Designing a Minibinder Against Profilin

How does a small helical protein hold on to a surface that is part oily and part polar? Our target, vertebrate profilin, poses that problem where its first and last helices lie side by side. Aromatic rings and methionines sit among serines, charged groups and exposed backbone, and any polar group that a binder covers must give up some of its water.

Here is the target: MSWNSYVDNMMADGQCQDAAIAGYKDNPGVWAKVDGGSFEHISKADIDALLCKDTSHMFTNGLNLGKDRCSALRHNFETDSTLDLRTKSKDGGPTYNITVGKGVQCLVFAKGKEGVHGGVVNKKVYDMIVYLKKSGY

And here is our starting binder, 63 residues long: SMTMTEIRRDLFVMVGIRLAEKLNGGASDEAIAELERRGEAMSDAELDREIEKLAKAVEAASQ

The predicted pose of the binder on its target:
Amino acid sequence: MSWNSYVDNMMADGQCQDAAIAGYKDNPGVWAKVDGGSFEHISKADIDALLCKDTSHMFTNGLNLGKDRCSALRHNFETDSTLDLRTKSKDGGPTYNITVGKGVQCLVFAKGKEGVHGGVVNKKVYDMIVYLKKSGY
Amino acid sequence: SMTMTEIRRDLFVMVGIRLAEKLNGGASDEAIAELERRGEAMSDAELDREIEKLAKAVEAASQ
Repeated sequence: MSWNSYVDNMMADGQCQDAAIAGYKDNPGVWAKVDGGSFEHISKADIDALLCKDTSHMFTNGLNLGKDRCSALRHNFETDSTLDLRTKSKDGGPTYNITVGKGVQCLVFAKGKEGVHGGVVNKKVYDMIVYLKKSGY
Repeated sequence: SMTMTEIRRDLFVMVGIRLAEKLNGGASDEAIAELERRGEAMSDAELDREIEKLAKAVEAASQ
């Protein structure tokens, strides 16, 4: 079974436009992605910024995730294993909610479609990350 | 796409294989088939408990 099946599970109900899983510990790099999606080119620098202990920078300056420039909304890695972000508008276009889940070895990413509430995206990531953490991932 | 029950079964087998790697240097085909059989026989609640138990054993074996 491949990690792509886990991404497919998160995508299945049509609420998210993208999802991905990336390792940050013993097996760093993208484990699974949607081809052509926003997260396809998540870099090591993107991951390092997400994992930075000093969270003030992401709230004042934002973050990059692959192609997306994001504002940080809530940093809850230490409490419910999630970080909520929102993409910045380009030329007055739409913004999207992103949640990042932090496991023991990996990060889980989901990006909602236009109009999908951040709570919906958060629950999807939270439900997956709880399972991966219990399994040691 | 996989259901959440199928994900539970897959995680159970993956963690079981990791434990065999730590304790025995690998998992035989017979050991993997037994893990798969056990995963199919368990309820979601049983899978949750067994995954956590095996993951703790992997952590202990890694120290």

At the outset, the binder's first helix supplies most of the interface, with help from its opening loop and third helix. Each mutant is built on the best design so far, which we call the incumbent, and is compared with it. Every structure and every change in binding comes from a computer's assessment of a predicted complex, and none is measured.

1. We begin with Met14 to Arg, in the binder's first helix, where the methionine rests against the target's Trp3 and Tyr137. The predicted effect on binding is strongly favorable, and this mutant becomes the incumbent. Arg14 keeps both aromatic contacts and adds a hydrogen bond to the backbone of target Met1. The binder's Arg18 also engages, bonding to the backbone of target Gly136 and leaning on Tyr137. Arginine probably suits position 14 because its long stem packs like methionine while its tip donates hydrogen bonds.

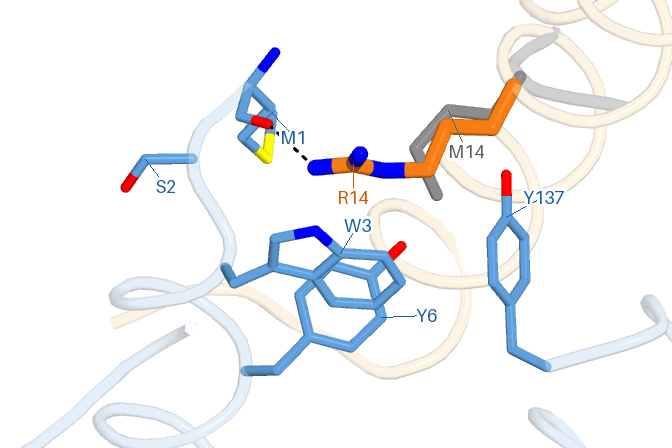
Met14 to Arg near target Met1, Trp3 and Tyr137, with the old side chain gray, the new one orange and target residues blue. Each close-up shows one of several predicted models, with close polar atoms joined by dashes; the text counts only contacts that most of the models share.

2. Next we pair Arg18 to Met with Glu52 to Arg. Arg18 holds the target's Gly136 and Tyr137, while Glu52, in the third helix, grazes target Lys134. Checked in silico, this looks like a large downgrade, so the incumbent stays. No reliable bound arrangement emerges. Methionine cannot replace arginine's hydrogen bond, which may matter, but either mutation could be responsible.

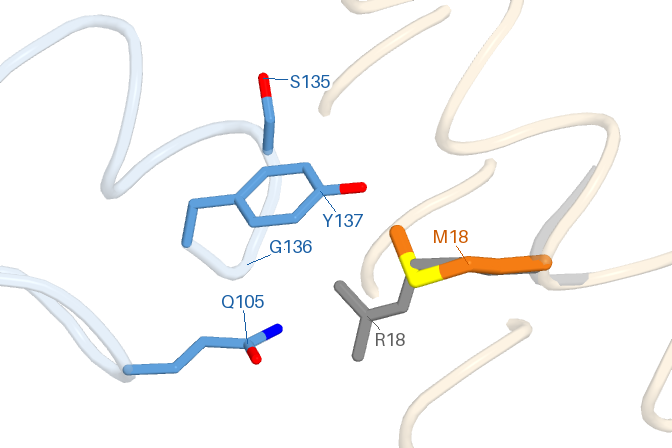
Arg18 to Met beside target Gln105, Ser135, Gly136 and Tyr137.

3. Now we take Glu52 to Thr alone, replacing the glutamate that brushes target Lys134. With this mutation included, the binder is expected to outbind the incumbent, and we carry it forward. Threonine touches the lysine just as faintly, so the contacts do not explain the gain.

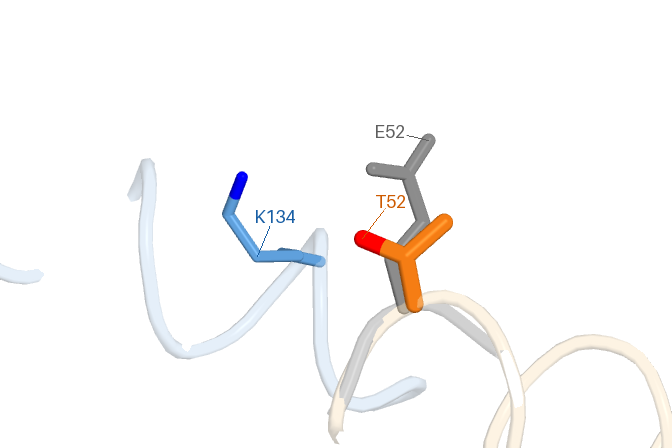
Glu52 to Thr beside target Lys134.

4. Ile7 to Lys changes a first-helix residue nestled against the target's Tyr6, Asn9 and Met128. With lysine present, the modelled hold loosens sharply, and we keep isoleucine. The binder cannot be placed with confidence. The likely trouble is putting a charge, which prefers water, against an aromatic ring and a methionine.

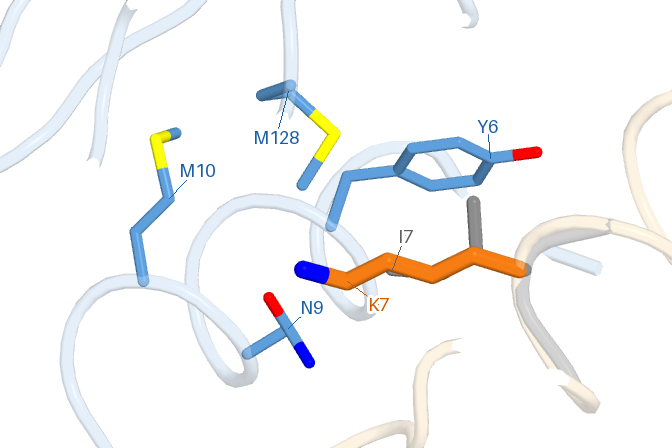
Ile7 to Lys, laid onto the earlier design's pose, with target Tyr6, Asn9, Met10 and Met128.

5. Asp48 to Glu lengthens a third-helix side chain that lies against target Tyr131. The mutant's predicted affinity decreases, so aspartate stays. Glu48 forms a salt bridge with target Lys134 in place of the tyrosine contact. Perhaps that pairing does not repay the cost of ordering a more flexible side chain.

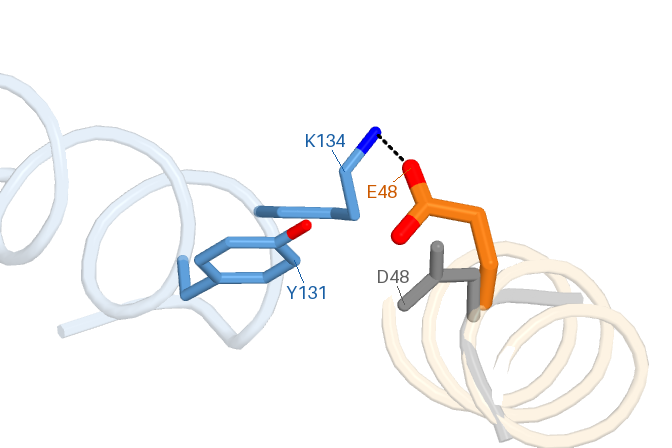
Asp48 to Glu with target Tyr131 and Lys134.

6. This mutant combines Met2 to Ala and Ile7 to Asn. Met2, in the opening loop, touches the target's Met1, Ser5 and Tyr6 and makes a backbone hydrogen bond to Asn9. Ile7 meets target Tyr6, Asn9 and Met128. The computed verdict on binding is strongly unfavorable, and neither mutation is kept. There is no dependable complex to inspect. Both changes remove nonpolar surface, a plausible cause, though we cannot separate their effects.

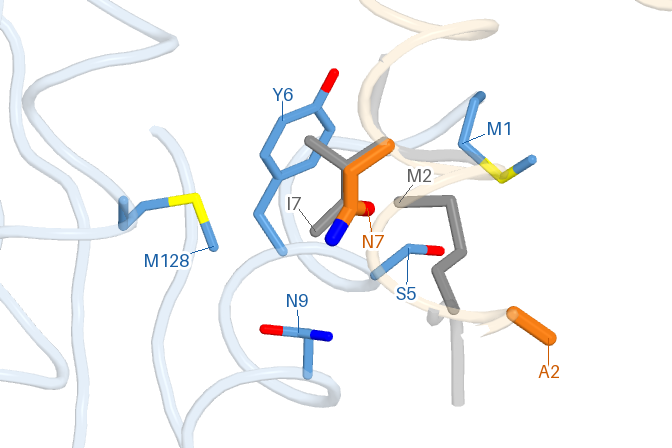
Ile7 to Asn and Met2 to Ala, overlaid on the earlier design's pose, with target Met1, Ser5, Tyr6, Asn9 and Met128.

7. Asp10 to Asn neutralizes a first-helix residue that touches target Met1 and Tyr6 and hydrogen bonds to that tyrosine. In silico it looks like a major step down, and the incumbent stands. Asn10 keeps both interactions with Tyr6 but leaves Met1, and its neighbors rearrange. The binder's Met2 also loses target Met1, while Val13 and Arg14 settle against it, and Arg14 moves its hydrogen bond to the backbone of target Ser2. One possibility is that aspartate's charge positions Arg14, a helical turn away.

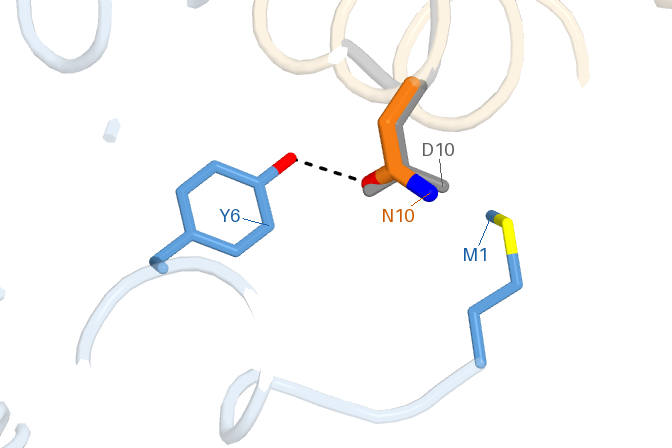
Asp10 to Asn with target Met1 and Tyr6.

8. Consider Arg14 to Ser together with Ala55 to Tyr. Arg14 spans the target's Met1, Trp3 and Tyr137, and Ala55, in the third helix, sits against target Ser135. A binder carrying both is predicted to fall far short of the incumbent, so we drop them. Its placement is uncertain. Serine may be too short, tyrosine may be too bulky, or both.

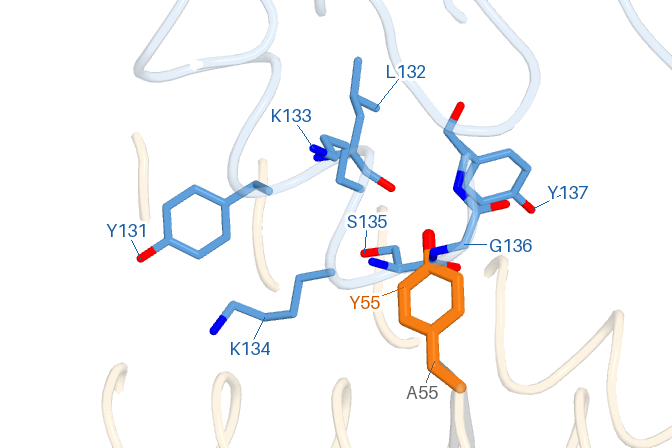
Ala55 to Tyr, superimposed on the earlier design's pose, with target residues Tyr131 through Tyr137.

9. Leu11 to Arg takes us to the middle of the interface, where leucine contacts the target's Tyr6, Tyr131, Ser135 and Tyr137. Given arginine here, the computed grip weakens greatly, and leucine stays. No convincing pose is found. This tyrosine-lined spot probably cannot accommodate a long, charged side chain.

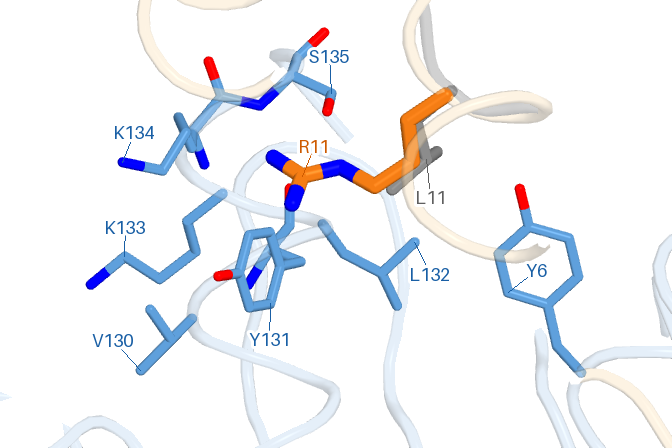
Leu11 to Arg, laid onto the earlier design's pose, near target Tyr6, Tyr131, Leu132 and Ser135.

10. Met2 to Asn alters the loop residue that lies on target Met1, Ser5 and Tyr6, with a backbone hydrogen bond to Asn9. Predicted affinity is roughly maintained, and the incumbent remains. Asn2 keeps that bond and rests on target Ser5 and Asn9. Elsewhere, binder Ser1 leaves target Asp8, and binder Arg18 leaves target Tyr137. The backbone bond may matter more here than methionine's packing does.

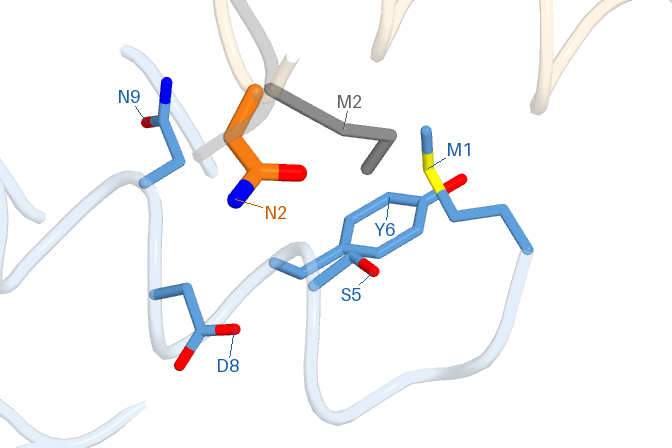
Met2 to Asn with target Met1, Ser5, Tyr6, Asp8 and Asn9.

11. Ile7 to Leu swaps one isomer for another against the target's Tyr6, Asn9 and Met128. Evaluated for predicted binding, the change is unfavorable, so Ile7 stays. Leucine touches the same residues, and the penalty is smaller than with lysine. That suggests the site prefers a nonpolar side chain and also senses where it branches.

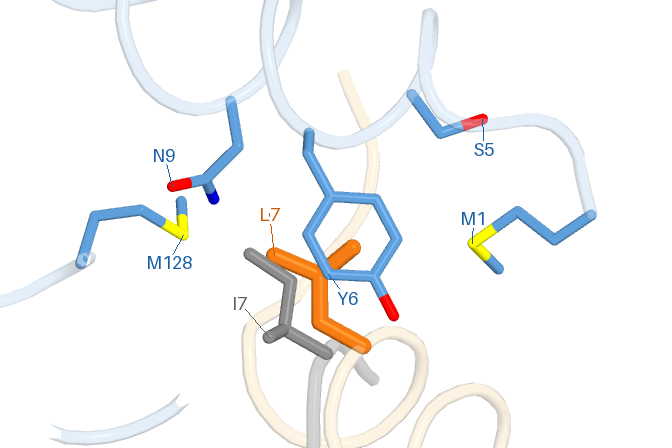
Ile7 to Leu near target Tyr6, Asn9 and Met128.

12. Arg14 to Gln puts a neutral amide where arginine bonds to the backbone of target Met1 and lies against Trp3 and Tyr137. The computational check shows a large downgrade, and we retain arginine. Gln14 only skims target Met1 and Tyr137, without the hydrogen bond or the tryptophan contact. Polarity alone seems insufficient, and reach and perhaps charge appear to count.

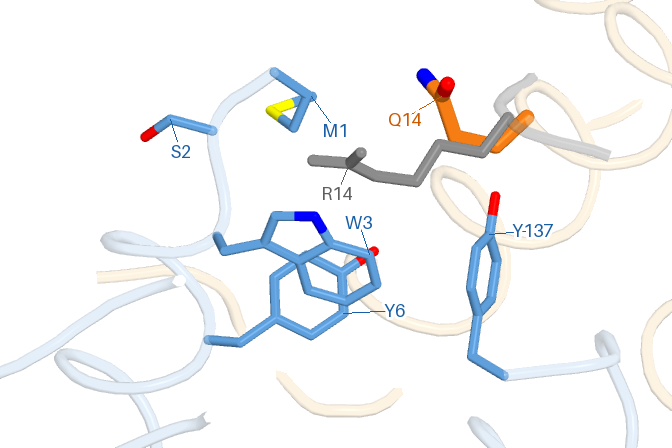
Arg14 to Gln near target Met1, Trp3 and Tyr137.

13. Here Glu6 to Asp accompanies Arg14 to Pro, both in the first helix. Glu6 has no consistent target partner, whereas Arg14 engages target Met1, Trp3 and Tyr137. With these included, the binder is expected to trail the incumbent badly, and both are discarded. We get no trustworthy structure of the complex. Proline lacks arginine's reach and tends to break helices, making it the likelier cause, but the pair does not isolate it.

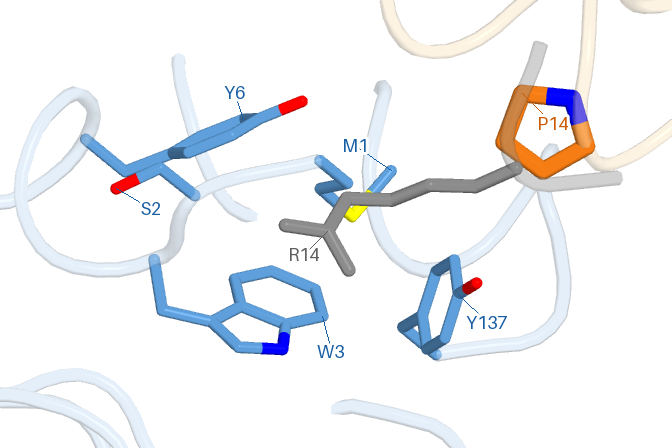
Arg14 to Pro with target Met1, Ser2, Trp3, Tyr6 and Tyr137.

14. We now combine Leu11 to Ile with Arg14 to Val. Leu11 sits among target Tyr6, Tyr131, Ser135 and Tyr137, and Arg14 reaches target Met1, Trp3 and Tyr137. With both present, the predicted hold slackens greatly, leaving the incumbent in place. How this mutant would dock is unresolved. Both new residues branch close to the backbone, which may disturb packing or the helix, and valine cannot make arginine's hydrogen bond.

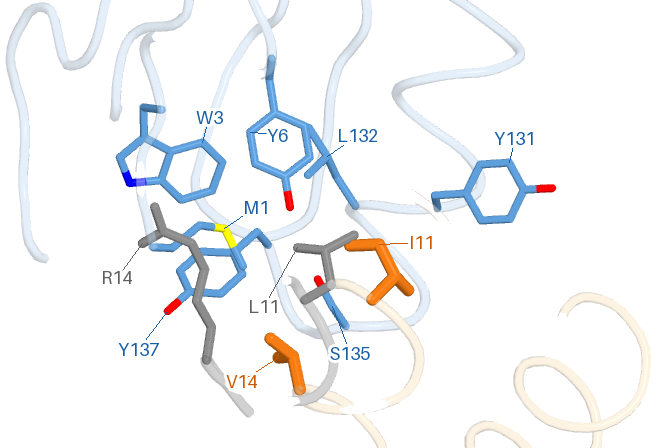
Leu11 to Ile and Arg14 to Val near target Met1, Trp3, Tyr6, Tyr131 and Tyr137.

15. Arg8 to Asn comes with Ala41 to Gly. Arg8, in the first helix, lies against target Tyr131 and hydrogen bonds to it, while Ala41, in the second, makes no lasting target contact. Computed affinity increases, and this double mutant becomes the incumbent. Asn8 keeps the packing without the hydrogen bond, and the binder's Asp48 gains a salt bridge to target Lys134. That bridge may help, although the one made by Glu48 came with a loss. Neither mutation can take the credit alone.

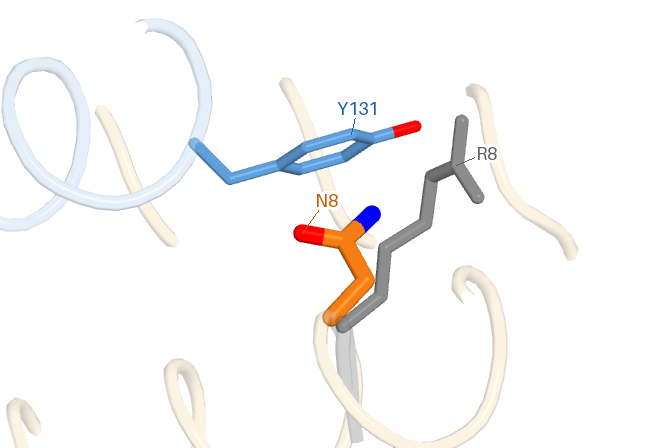
Arg8 to Asn beside target Tyr131.

16. Ile51 to Asp changes a third-helix residue resting on the target's Lys134 and Ser135. The call on predicted binding is strongly unfavorable, and isoleucine stays. No bound position can be assigned reliably. Despite the nearby positive charge, this spot probably favors nonpolar packing along the lysine's stem.

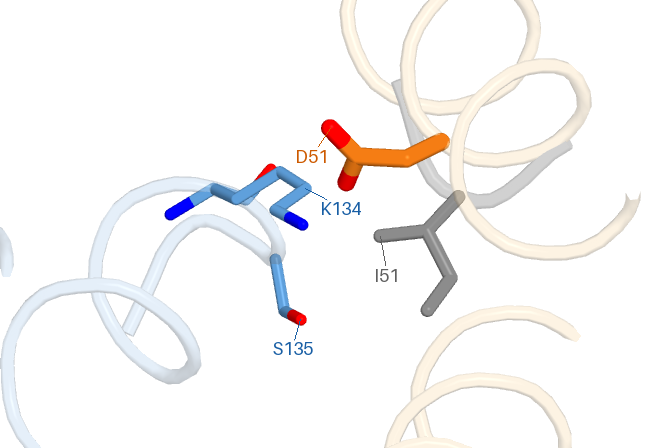
Ile51 to Asp, overlaid on the earlier design's pose, with target Lys134 and Ser135.

Our best design therefore carries Met14 to Arg, Glu52 to Thr, Arg8 to Asn and Ala41 to Gly. It is predicted to bind far better than the start, and its interface is modelled with confidence.

Here is its sequence: SMTMTEINRDLFVRVGIRLAEKLNGGASDEAIAELERRGEGMSDAELDREITKLAKAVEAASQ

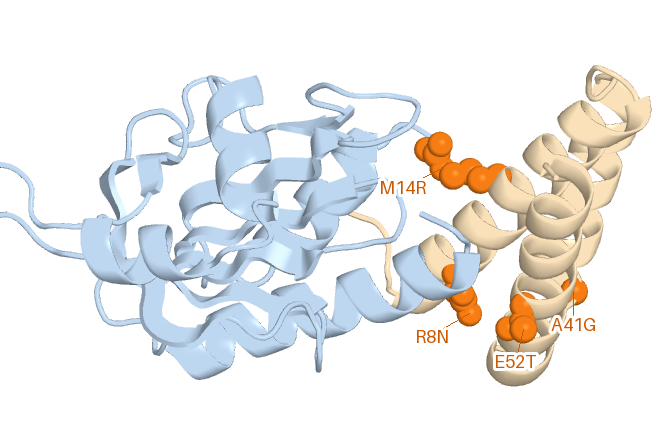
The final complex, with the target pale blue, the binder pale orange and side chains that differ from the start as orange spheres.

So what does profilin want from a binder? The predictions favor a nonpolar center, with binder Ile7 against target Tyr6 and Met128, and binder Leu11 among the target's tyrosines. Beside these, the binder's Val15, Ile51 and small Ala55 cover target Ser135.

At the edge, they favor long side chains that both pack on aromatic rings and donate hydrogen bonds to backbone. Binder Arg14 does this at the start of the target chain and is the best-supported case, while Arg18 does the same at the other end. Binder position 10 favors aspartate over its neutral amide. There is more freedom at the periphery, where binder positions 2 and 8 accept asparagine, 52 prefers threonine to glutamate, and 48 prefers aspartate to glutamate.

The predictions argue against lysine at binder position 7, arginine at 11 and aspartate at 51, all charges placed on packing positions, and against shorter replacements for Arg14. They also warn us against assuming that a conservative swap is harmless, or that a new salt bridge is a gain.